The target is an archaeal DUF2383 domain-containing protein.

Target sequence: MSDDMIKTLEEIVEAEKAMKTRFQRLAEKADTPEMRALFKELAAEEQNHERELGERLTALRLLRDG

Starting antibody Fv, with each chain numbered sequentially: VH: EVQLVESGGGLVQPGGSLRLSCAASGYTFSGNWMNWVRQAPGKGLEWVGDISGGLDIKNYNQNFKDRFTISRDKSKNTAYLQMNSLRAEDTAVYYCARESDSVSPNFALDYWGQGTLVTVSS VL: DIQMTQSPSSLSASVGDRVTITCRASESISLIGFTDLNWFQQKPGKAPKLLIYSASNLESGVPSRFSGSGSGTDFTLTISSLQPEDFATYYCHQAFGTPPAFGQGTKVEIK

A model of the two together, with the target as the first chain:
Amino acid sequence: MSDDMIKTLEEIVEAEKAMKTRFQRLAEKADTPEMRALFKELAAEEQNHERELGERLTALRLLRDG
Amino acid sequence: EVQLVESGGGLVQPGGSLRLSCAASGYTFSGNWMNWVRQAPGKGLEWVGDISGGLDIKNYNQNFKDRFTISRDKSKNTAYLQMNSLRAEDTAVYYCARESDSVSPNFALDYWGQGTLVTVSS
Amino acid sequence: DIQMTQSPSSLSASVGDRVTITCRASESISLIGFTDLNWFQQKPGKAPKLLIYSASNLESGVPSRFSGSGSGTDFTLTISSLQPEDFATYYCHQAFGTPPAFGQGTKVEIK
Repeated sequence: MSDDMIKTLEEIVEAEKAMKTRFQRLAEKADTPEMRALFKELAAEEQNHERELGERLTALRLLRDG
Repeated sequence: EVQLVESGGGLVQPGGSLRLSCAASGYTFSGNWMNWVRQAPGKGLEWVGDISGGLDIKNYNQNFKDRFTISRDKSKNTAYLQMNSLRAEDTAVYYCARESDSVSPNFALDYWGQGTLVTVSS
Repeated sequence: DIQMTQSPSSLSASVGDRVTITCRASESISLIGFTDLNWFQQKPGKAPKLLIYSASNLESGVPSRFSGSGSGTDFTLTISSLQPEDFATYYCHQAFGTPPAFGQGTKVEIK
């Protein structure tokens, strides 16, 4: 059960990285300042999710592998 | 026509520093991402990092932890790679490569420079 | 981080042969309508050249004997009839997210 959760979280972290990258590129190509600001905010939110999940995932792996 | 020209490579001692340049022309620099990719002699391609041409956003390969810094000068259409604390394993040809100028990002590296050789030797 | 593994590491072939190179991602790199898998050709002393983008799209100016296929984790580059100028090293590349990654390369040599 906890190994399945760890694998699921690993996949979510990779998806967060992928979405961050896409929002960063969309911000560069945005047609309006409003859309650019939105995509920059979305990229920042994905980066925060990635960081928080990554830190917790690292801690979970250390406790499991001990 | 899109052109990328790397420069600044050369021989440097271990522990030294070197700044590489990638001069871009033939496209809108500030609307595209630029990548640095290196290739050690006889080895494969290794991504070093990237930078937005227009925004203050950059990403790094963590293997180079704090030794390499990417920057750019929009007025010169030039990206830079600052390499510090150089080691023998940093010996490689360093390429710059731009991401596709597509409205739908596909992240393909469609144009590459010819590379500049960095040799780190005592 | 998503690693890319190419197979084989090298192969020998004759002009006219059909050549198939595979690339496997450690996790899926397909996201609703997007597959950020690219293929490059590199000849000695030269920069890599883009052949295929988004798994199956032929870059402008690339001969139609090159084709790409696959989704998710498994991808294939095919050269339908090998020509003398196709002897080179081929790399797959995922740009799904940061960091991107290249496969280790497949060297195609003349038999």

Nothing here is measured at the bench: every structure and every effect on binding is a model's prediction.

## Design 1: light 27

We begin with light Glu27Tyr, in CDR-L1, where the glutamate sits close to the like charge of the target's Glu14.

I'd call this a predicted winner for binding, and it becomes the incumbent. The tyrosine lies along the target's Lys7, Glu10, Glu11 and Glu14 and hydrogen-bonds to Glu10, while light Ile32 settles against target Ala18, Met19 and Arg22. The change probably both relieves repulsion and covers more of the helix.

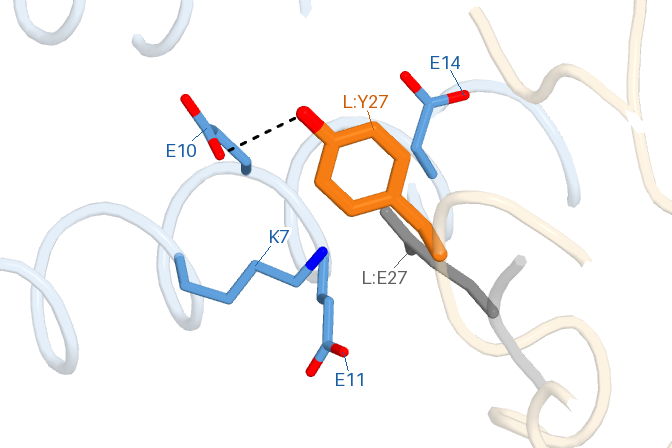
Light Glu27Tyr beside target Lys7, Glu10, Glu11 and Glu14, with the old side chain gray, the new one orange and the target's residues blue. In every panel, a dashed line is a polar contact in that particular model; some don't hold up in repeat predictions, and the text doesn't count them.

## Design 2: heavy 50, light 27 and 28

Next come heavy Asp50Asn, light Tyr27Pro and light Ser28Ala. Asp50 forms a salt bridge with the target's Arg25, Tyr27 covers the acidic patch we just saw, and Ser28 grazes target Glu11.

The predicted annotation for this trio is affinity-reducing, so the incumbent stays. Asn50 hardly reaches Arg25, Pro27 retains only Glu10 and Glu14, and Ala28 still grazes Glu11. Losing either the salt bridge or the tyrosine could explain it.

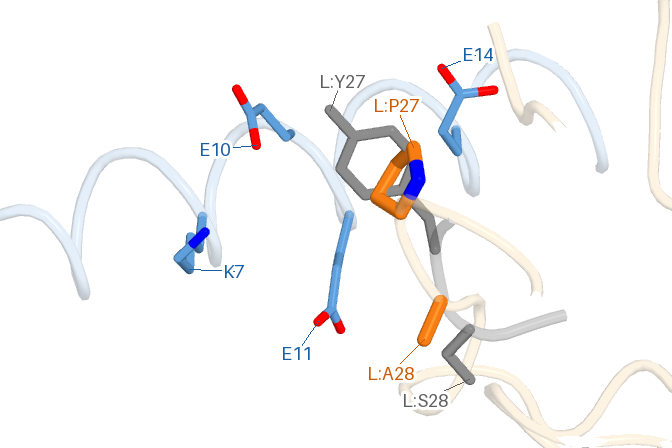
Light Tyr27Pro and Ser28Ala near target Lys7, Glu10, Glu11 and Glu14.

## Design 3: heavy 30 and 31, light 27 and 33

Here we have heavy Ser30Asp and Gly31Ser, with light Tyr27Glu and Gly33Pro. Ser30 brushes the target's Glu28, Gly31 makes a backbone hydrogen bond to target Lys29, Tyr27 holds the acidic patch, and Gly33 has no lasting contact.

The short version: likely much worse binding, and we keep none of it. Ser31 lacks the glycine's bond, Glu27 again faces target Glu14, and Asp30 brings another acid near Glu28. Repulsion plausibly contributes, though the proline, still out of contact, might also disturb its loop.

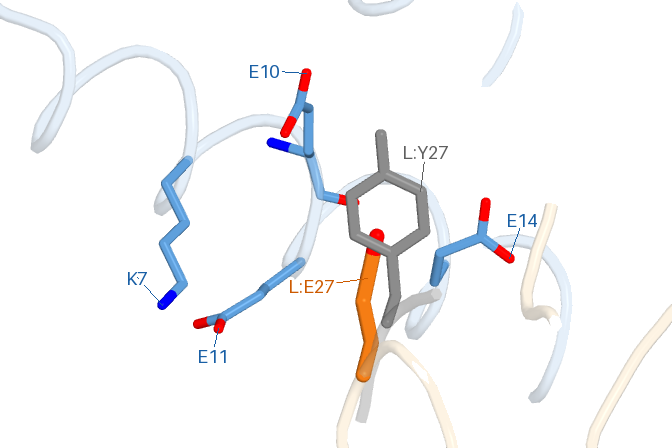
Light Tyr27Glu with target Lys7, Glu10, Glu11 and Glu14.

## Design 4: light 96

Now take light Phe96Met, in CDR-L3. The phenylalanine rests on the target's Ala18 and makes a backbone hydrogen bond to target Arg22.

With the incumbent as baseline, predicted affinity stays about level, and Phe96 remains. Methionine still covers Ala18, and although the bond to Arg22 goes, heavy Pro105 gains one. A flexible hydrophobic side chain seems able to replace the ring here.

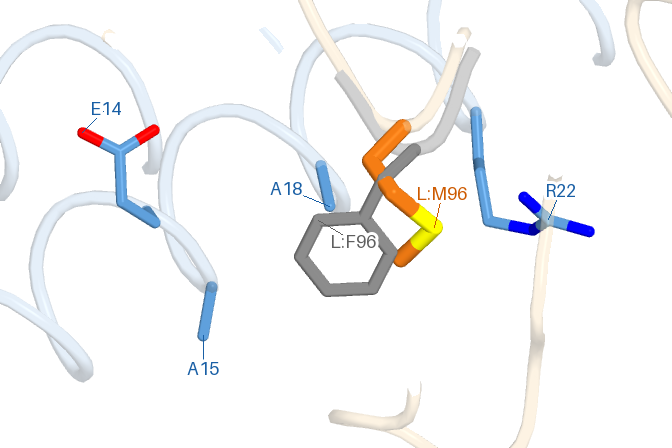
Light Phe96Met near target Glu14, Ala15, Ala18 and Arg22.

## Design 5: heavy 52

Heavy Ser52Tyr changes a small CDR-H2 residue that hydrogen-bonds to the target's Glu28.

I'd call this a big loser for predicted binding, and the serine stays. The model cannot place the complex reliably, so there are no new contacts to read. My inference is that a tyrosine ring is too bulky where the loop closes around Glu28.

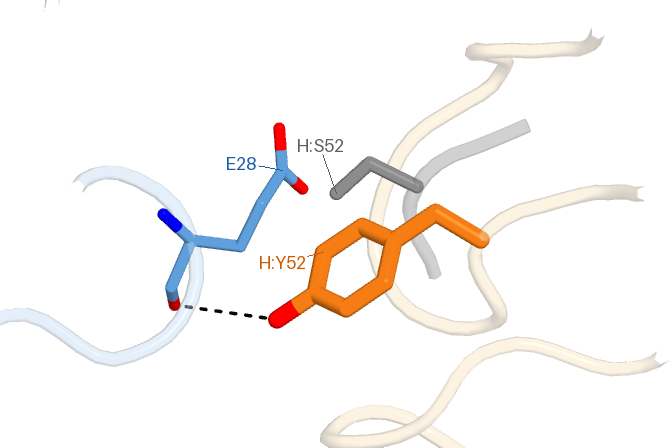
Heavy Ser52Tyr and target Glu28.

## Design 6: heavy 29

Heavy Phe29Tyr adds a hydroxyl to a CDR-H1 residue with no persistent target contact.

The annotation, as computed, is affinity-neutral, and the incumbent holds. Tyr29 does not engage the target either. Hydrogen bonds from heavy Gly31 and Ser52 drop out, which suggests that not every modelled bond matters much.

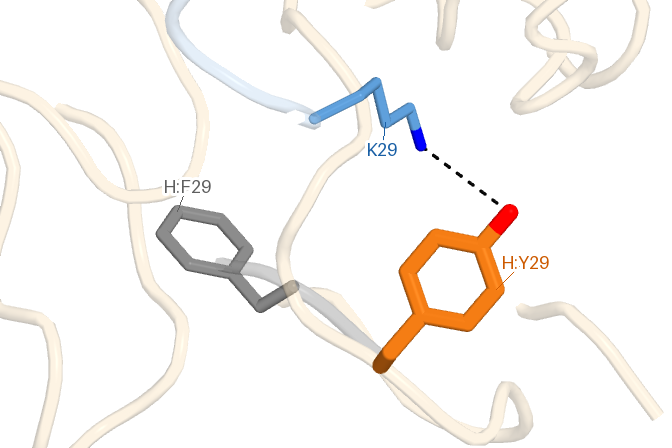
Heavy Phe29Tyr near target Lys29, with the old binder laid onto the new pose.

## Design 7: heavy 33, light 31 and 34

This design combines heavy Trp33Phe with light Leu31Gln and Phe34Trp. Trp33 lies against the target's Gln24 and Arg25 and hydrogen-bonds to Glu28. Leu31 touches target Glu11, and Phe34 leans on target Arg22.

In short, binding is likely better, and all three changes enter the incumbent. Phe33 fits against Gln24, Arg25 and Glu28, Gln31 adds a hydrogen bond to Glu11's backbone, and Trp34 stays on Arg22. Heavy Gly31 and Leu55 also gain backbone bonds to Glu28. Perhaps the smaller heavy-chain ring lets the loops close in, but we cannot apportion the credit.

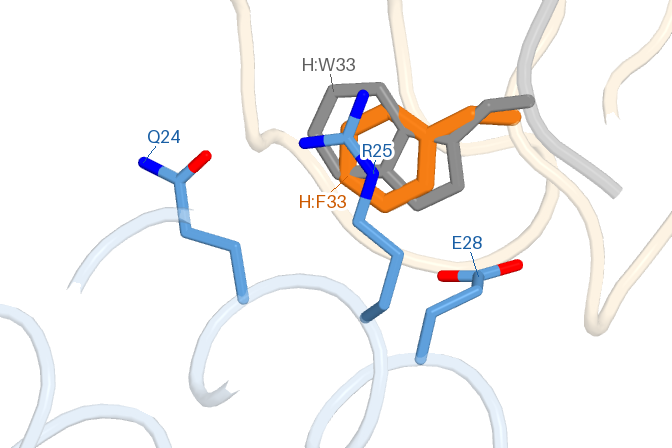
Heavy Trp33Phe with target Gln24, Arg25 and Glu28.

## Design 8: heavy 29, light 36, 96 and 97

Consider heavy Phe29Val with light Asp36Arg, Phe96Leu and Gly97Arg. Phe29 now skims the target's Glu28. Asp36 forms a salt bridge with target Arg22, Phe96 contacts Ala18 and Arg22, and Gly97 lightly meets Lys17, Ala18 and Thr21.

Against the incumbent, predicted affinity falls sharply, and the set is dropped. No trustworthy pose emerges. I suspect charge, since Arg36 would face Arg22 in place of a salt bridge and Arg97 would sit near Lys17.

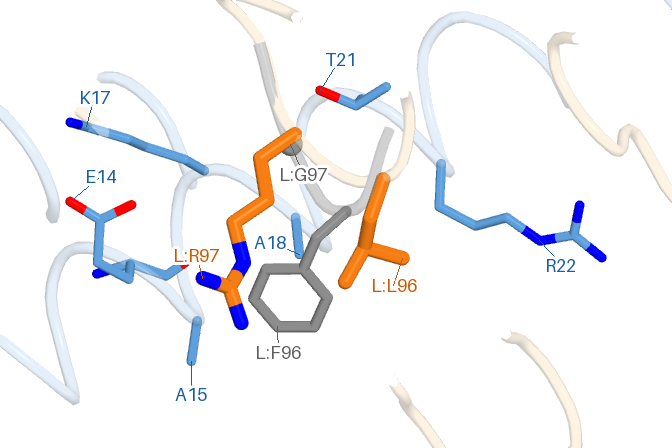
Light Gly97Arg and Phe96Leu near target Glu14, Ala15, Lys17, Ala18, Thr21 and Arg22.

## Design 9: heavy 54

Heavy Gly54Asn adds a side chain in CDR-H2, where the glycine makes a backbone hydrogen bond to the target's Glu28.

I'd call it neutral for predicted binding, so glycine stays. Asparagine preserves the bond and adds some contact with Glu28. The backbone presumably does the useful work.

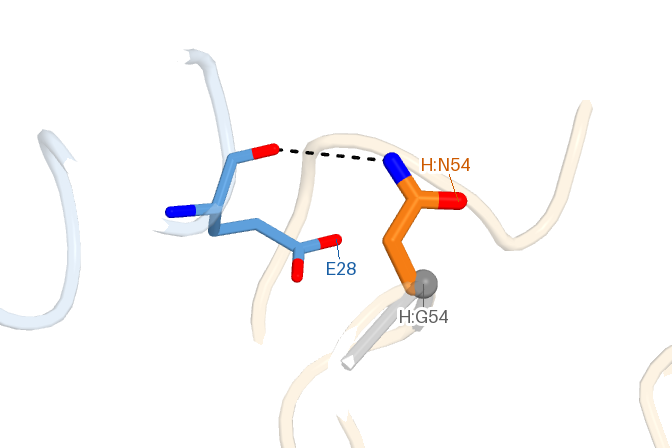
Heavy Gly54Asn beside target Glu28.

## Design 10: heavy 30, 32 and 54, light 27

Now we pair heavy Ser30Asp, Asn32Pro and Gly54Ile with light Tyr27Glu. Ser30 is at the fringe of the target's Glu28, while Asn32 and Gly54 make backbone hydrogen bonds to it. Tyr27 covers target Glu10, Glu11 and Glu14.

The predicted annotation is strongly affinity-reducing, and the incumbent stands. The model finds no convincing arrangement. Proline lacks a backbone NH, isoleucine may strain a glycine's turn, and both new acids would approach target acids, so there are several suspects.

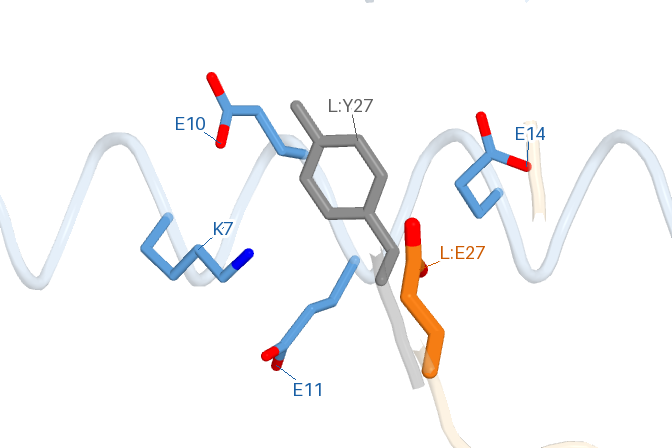
Light Tyr27Glu near target Lys7, Glu10, Glu11 and Glu14.

## Design 11: light 34

Light Trp34Phe restores the original ring at a position that leans on the target's Arg22.

The short version is likely no change in binding, and we keep tryptophan. Phenylalanine meets Arg22 too, so either ring seems to serve. The gain in design 7 therefore probably owes more to heavy Phe33, light Gln31 or both.

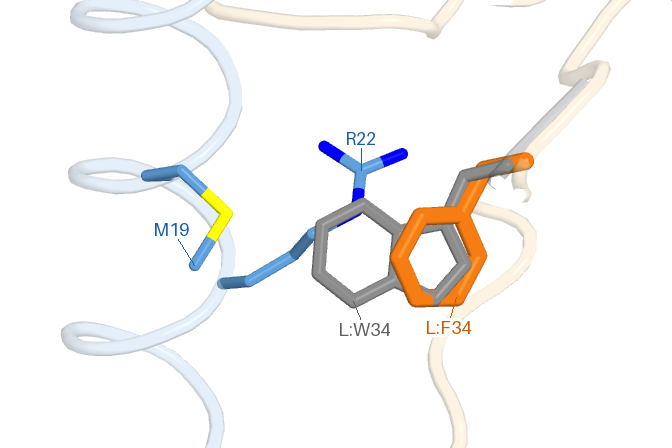
Light Trp34Phe with target Met19 and Arg22.

## Design 12: heavy 29 and 57, light 32 and 97

The changes are heavy Phe29Ile and Ile57Phe, with light Ile32Leu and Gly97Asn. Phe29 skims the target's Glu28, Ile57 touches Gln24, and Ile32 rests on Ala18 and Met19. Gly97 only grazes target Lys17, Ala18 and Thr21.

Relative to the incumbent, predicted affinity rises, and all four carry forward. Asn97 hydrogen-bonds to both the side chain and backbone of target Glu14 and nestles against Lys17 and Ala18. Phe57 extends from Gln24 to Ala27 and Lys40. Ile29 remains marginal, and Leu32 keeps only Met19. The added reach of Asn97 and Phe57 is the likeliest explanation, though neither is tested alone.

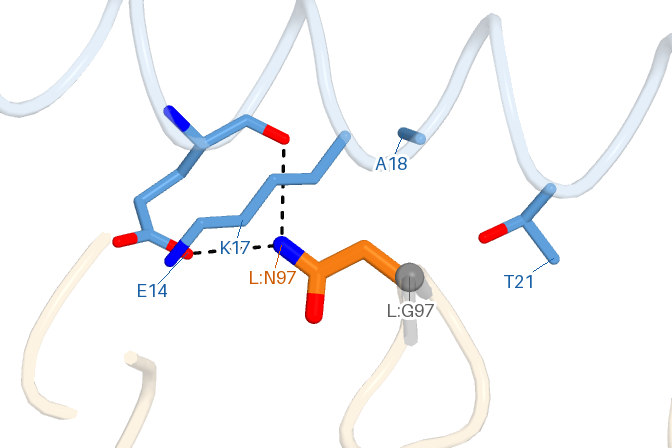
Light Gly97Asn with target Glu14, Lys17, Ala18 and Thr21.

## Design 13: heavy 33, light 27, 34 and 97

Here heavy Phe33Trp and light Tyr27Glu, Trp34Phe and Asn97Gly all restore starting residues. Phe33 contacts the target's Gln24, Arg25 and Glu28, and Tyr27 its acidic patch. Trp34 touches target Met19 and Arg22, and Asn97 bonds to Glu14.

I'd call the combination a predicted loser, and the incumbent remains. Glu27 sits near the like charge of Glu10, Gly97 gives up the Glu14 bonds, and Phe34 loses Met19. Trp33 loses Glu28, as do several heavy-chain backbone bonds. Both ends of the interface appear to loosen.

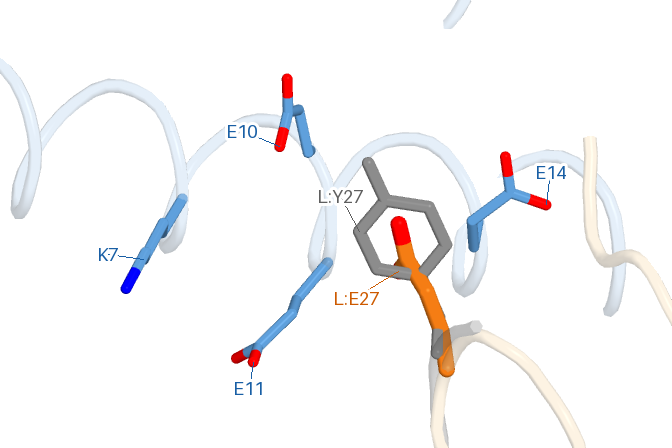
Light Tyr27Glu alongside target Lys7, Glu10, Glu11 and Glu14.

## Design 14: heavy 50, light 36 and 97

Next are heavy Asp50Ala, light Asp36Glu and light Asn97Tyr. The aspartates form salt bridges with the target's Arg25 and Arg22, respectively, and Asn97 hydrogen-bonds to target Glu14.

The computed annotation is strongly affinity-reducing, so nothing is kept. Glu36 preserves its bridge, but Ala50 scarcely meets Arg25, and Tyr97 touches Glu14 without bonding. Heavy Asp101 also loses its bridge to target Lys29. New hydrogen bonds elsewhere apparently cannot offset these polar losses.

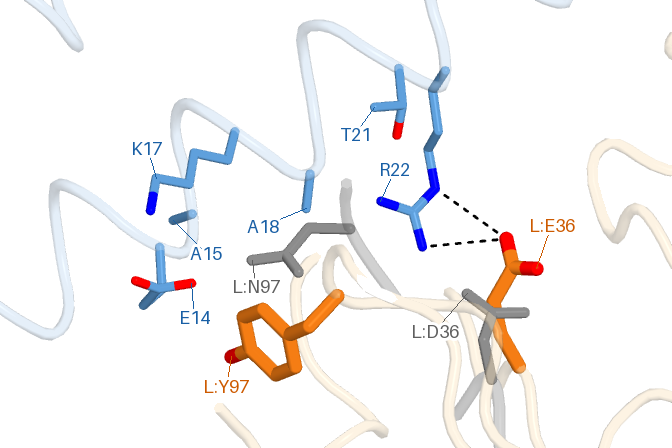
Light Asn97Tyr and Asp36Glu near target Glu14, Ala15, Lys17, Ala18, Thr21 and Arg22.

## Design 15: heavy 53, 57 and 107, light 27

This design has heavy Gly53Pro, Phe57Tyr and Phe107Leu, plus light Tyr27Arg. Gly53 makes a backbone bond to the target's Glu28, and Phe57 spans Gln24, Ala27 and Lys40. Phe107, in CDR-H3, covers target Thr21, Arg22 and Arg25, while Tyr27 covers the acidic patch.

Briefly, binding is likely worse, and the incumbent stays. Pro53 touches Glu28 without the bond, Tyr57 keeps only Gln24, and Leu107 only Arg25. Arg27 gains a salt bridge to target Glu10 but covers less. The lost packing and backbone bonds probably outweigh that bridge.

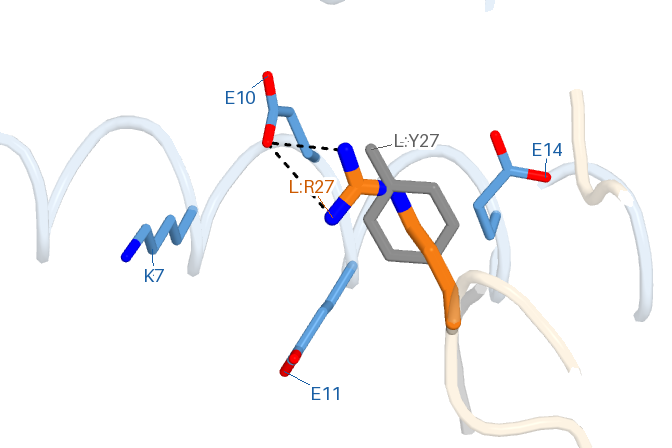
Light Tyr27Arg with target Lys7, Glu10, Glu11 and Glu14.

## Design 16: heavy 54

Heavy Gly54Asn returns on the current incumbent, whose glycine still makes its backbone bond to the target's Glu28.

Predicted affinity holds near baseline, and glycine remains. Asn54 keeps the bond, while heavy Ser52 gains contact with Glu28 and heavy Asn32 loses its bond there. Again, this side chain seems to add little.

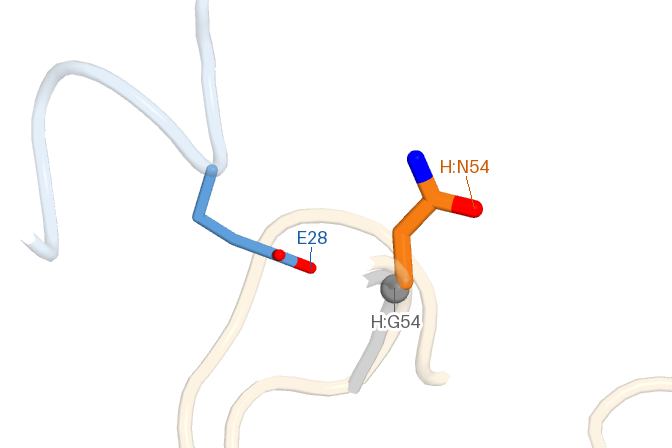
Heavy Gly54Asn next to target Glu28.

## Design 17: heavy 30, 55 and 99

Take heavy Ser30Arg, Leu55Trp and Glu99Tyr. Ser30 brushes the target's Glu28, and Leu55 lies against Ala27, Glu28 and Arg36. Glu99 forms a salt bridge with target Arg25.

I'd call this a loser for predicted binding, and it is set aside. Arg30 stays marginal, Trp55 loses Ala27, and Tyr99 hardly contacts Arg25. Heavy Asp50's bridge to Arg25 disappears too, so leaving that arginine without its acidic partners is a plausible cause.

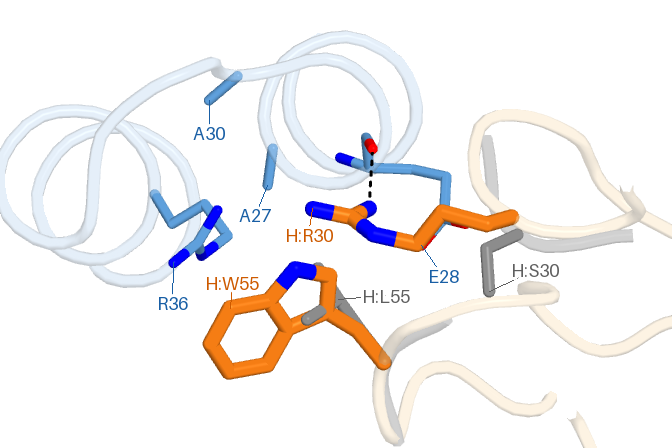
Heavy Leu55Trp and Ser30Arg near target Ala27, Glu28, Ala30 and Arg36.

## What the predictions favor

The best overall is design 12, carrying heavy Phe29Ile, Trp33Phe and Ile57Phe with light Glu27Tyr, Leu31Gln, Ile32Leu, Phe34Trp and Gly97Asn. It is predicted to bind far better than the start, with moderate confidence in the modelled interface.

Its sequence: VH: EVQLVESGGGLVQPGGSLRLSCAASGYTISGNFMNWVRQAPGKGLEWVGDISGGLDFKNYNQNFKDRFTISRDKSKNTAYLQMNSLRAEDTAVYYCARESDSVSPNFALDYWGQGTLVTVSS VL: DIQMTQSPSSLSASVGDRVTITCRASYSISQLGWTDLNWFQQKPGKAPKLLIYSASNLESGVPSRFSGSGSGTDFTLTISSLQPEDFATYYCHQAFNTPPAFGQGTKVEIK

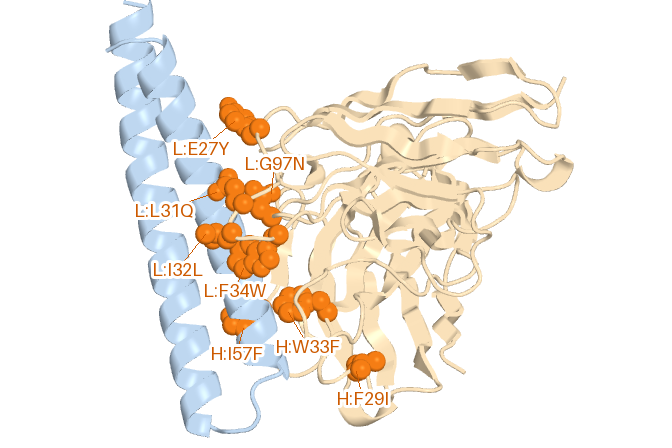
The whole final complex, target pale blue and binder pale orange, with side chains that differ from the start as orange spheres.

The predictions favor acids facing the target's basic residues: heavy Asp50 and Glu99 at Arg25, heavy Asp101 at Lys29, and light Asp36 at Arg22. At the target's acidic patch around Glu10 and Glu14, they favor neutral hydrogen-bonding side chains, most clearly light Tyr27 and probably light Asn97.

Phenylalanines at heavy 33, 57 and 107 supply broad packing, though that evidence comes from grouped changes. Light 34 accepts phenylalanine or tryptophan, and light 96 phenylalanine or methionine. Target Glu28 is held largely by the backbone of heavy 31, 32 and 53 to 55, with a small residue favored at heavy 52.

What the predictions disfavor is an acid at light 27, bulk at heavy 52 and, less certainly, prolines in the loops around Glu28 or any change that strips the target's Arg22 and Arg25 of their acidic partners.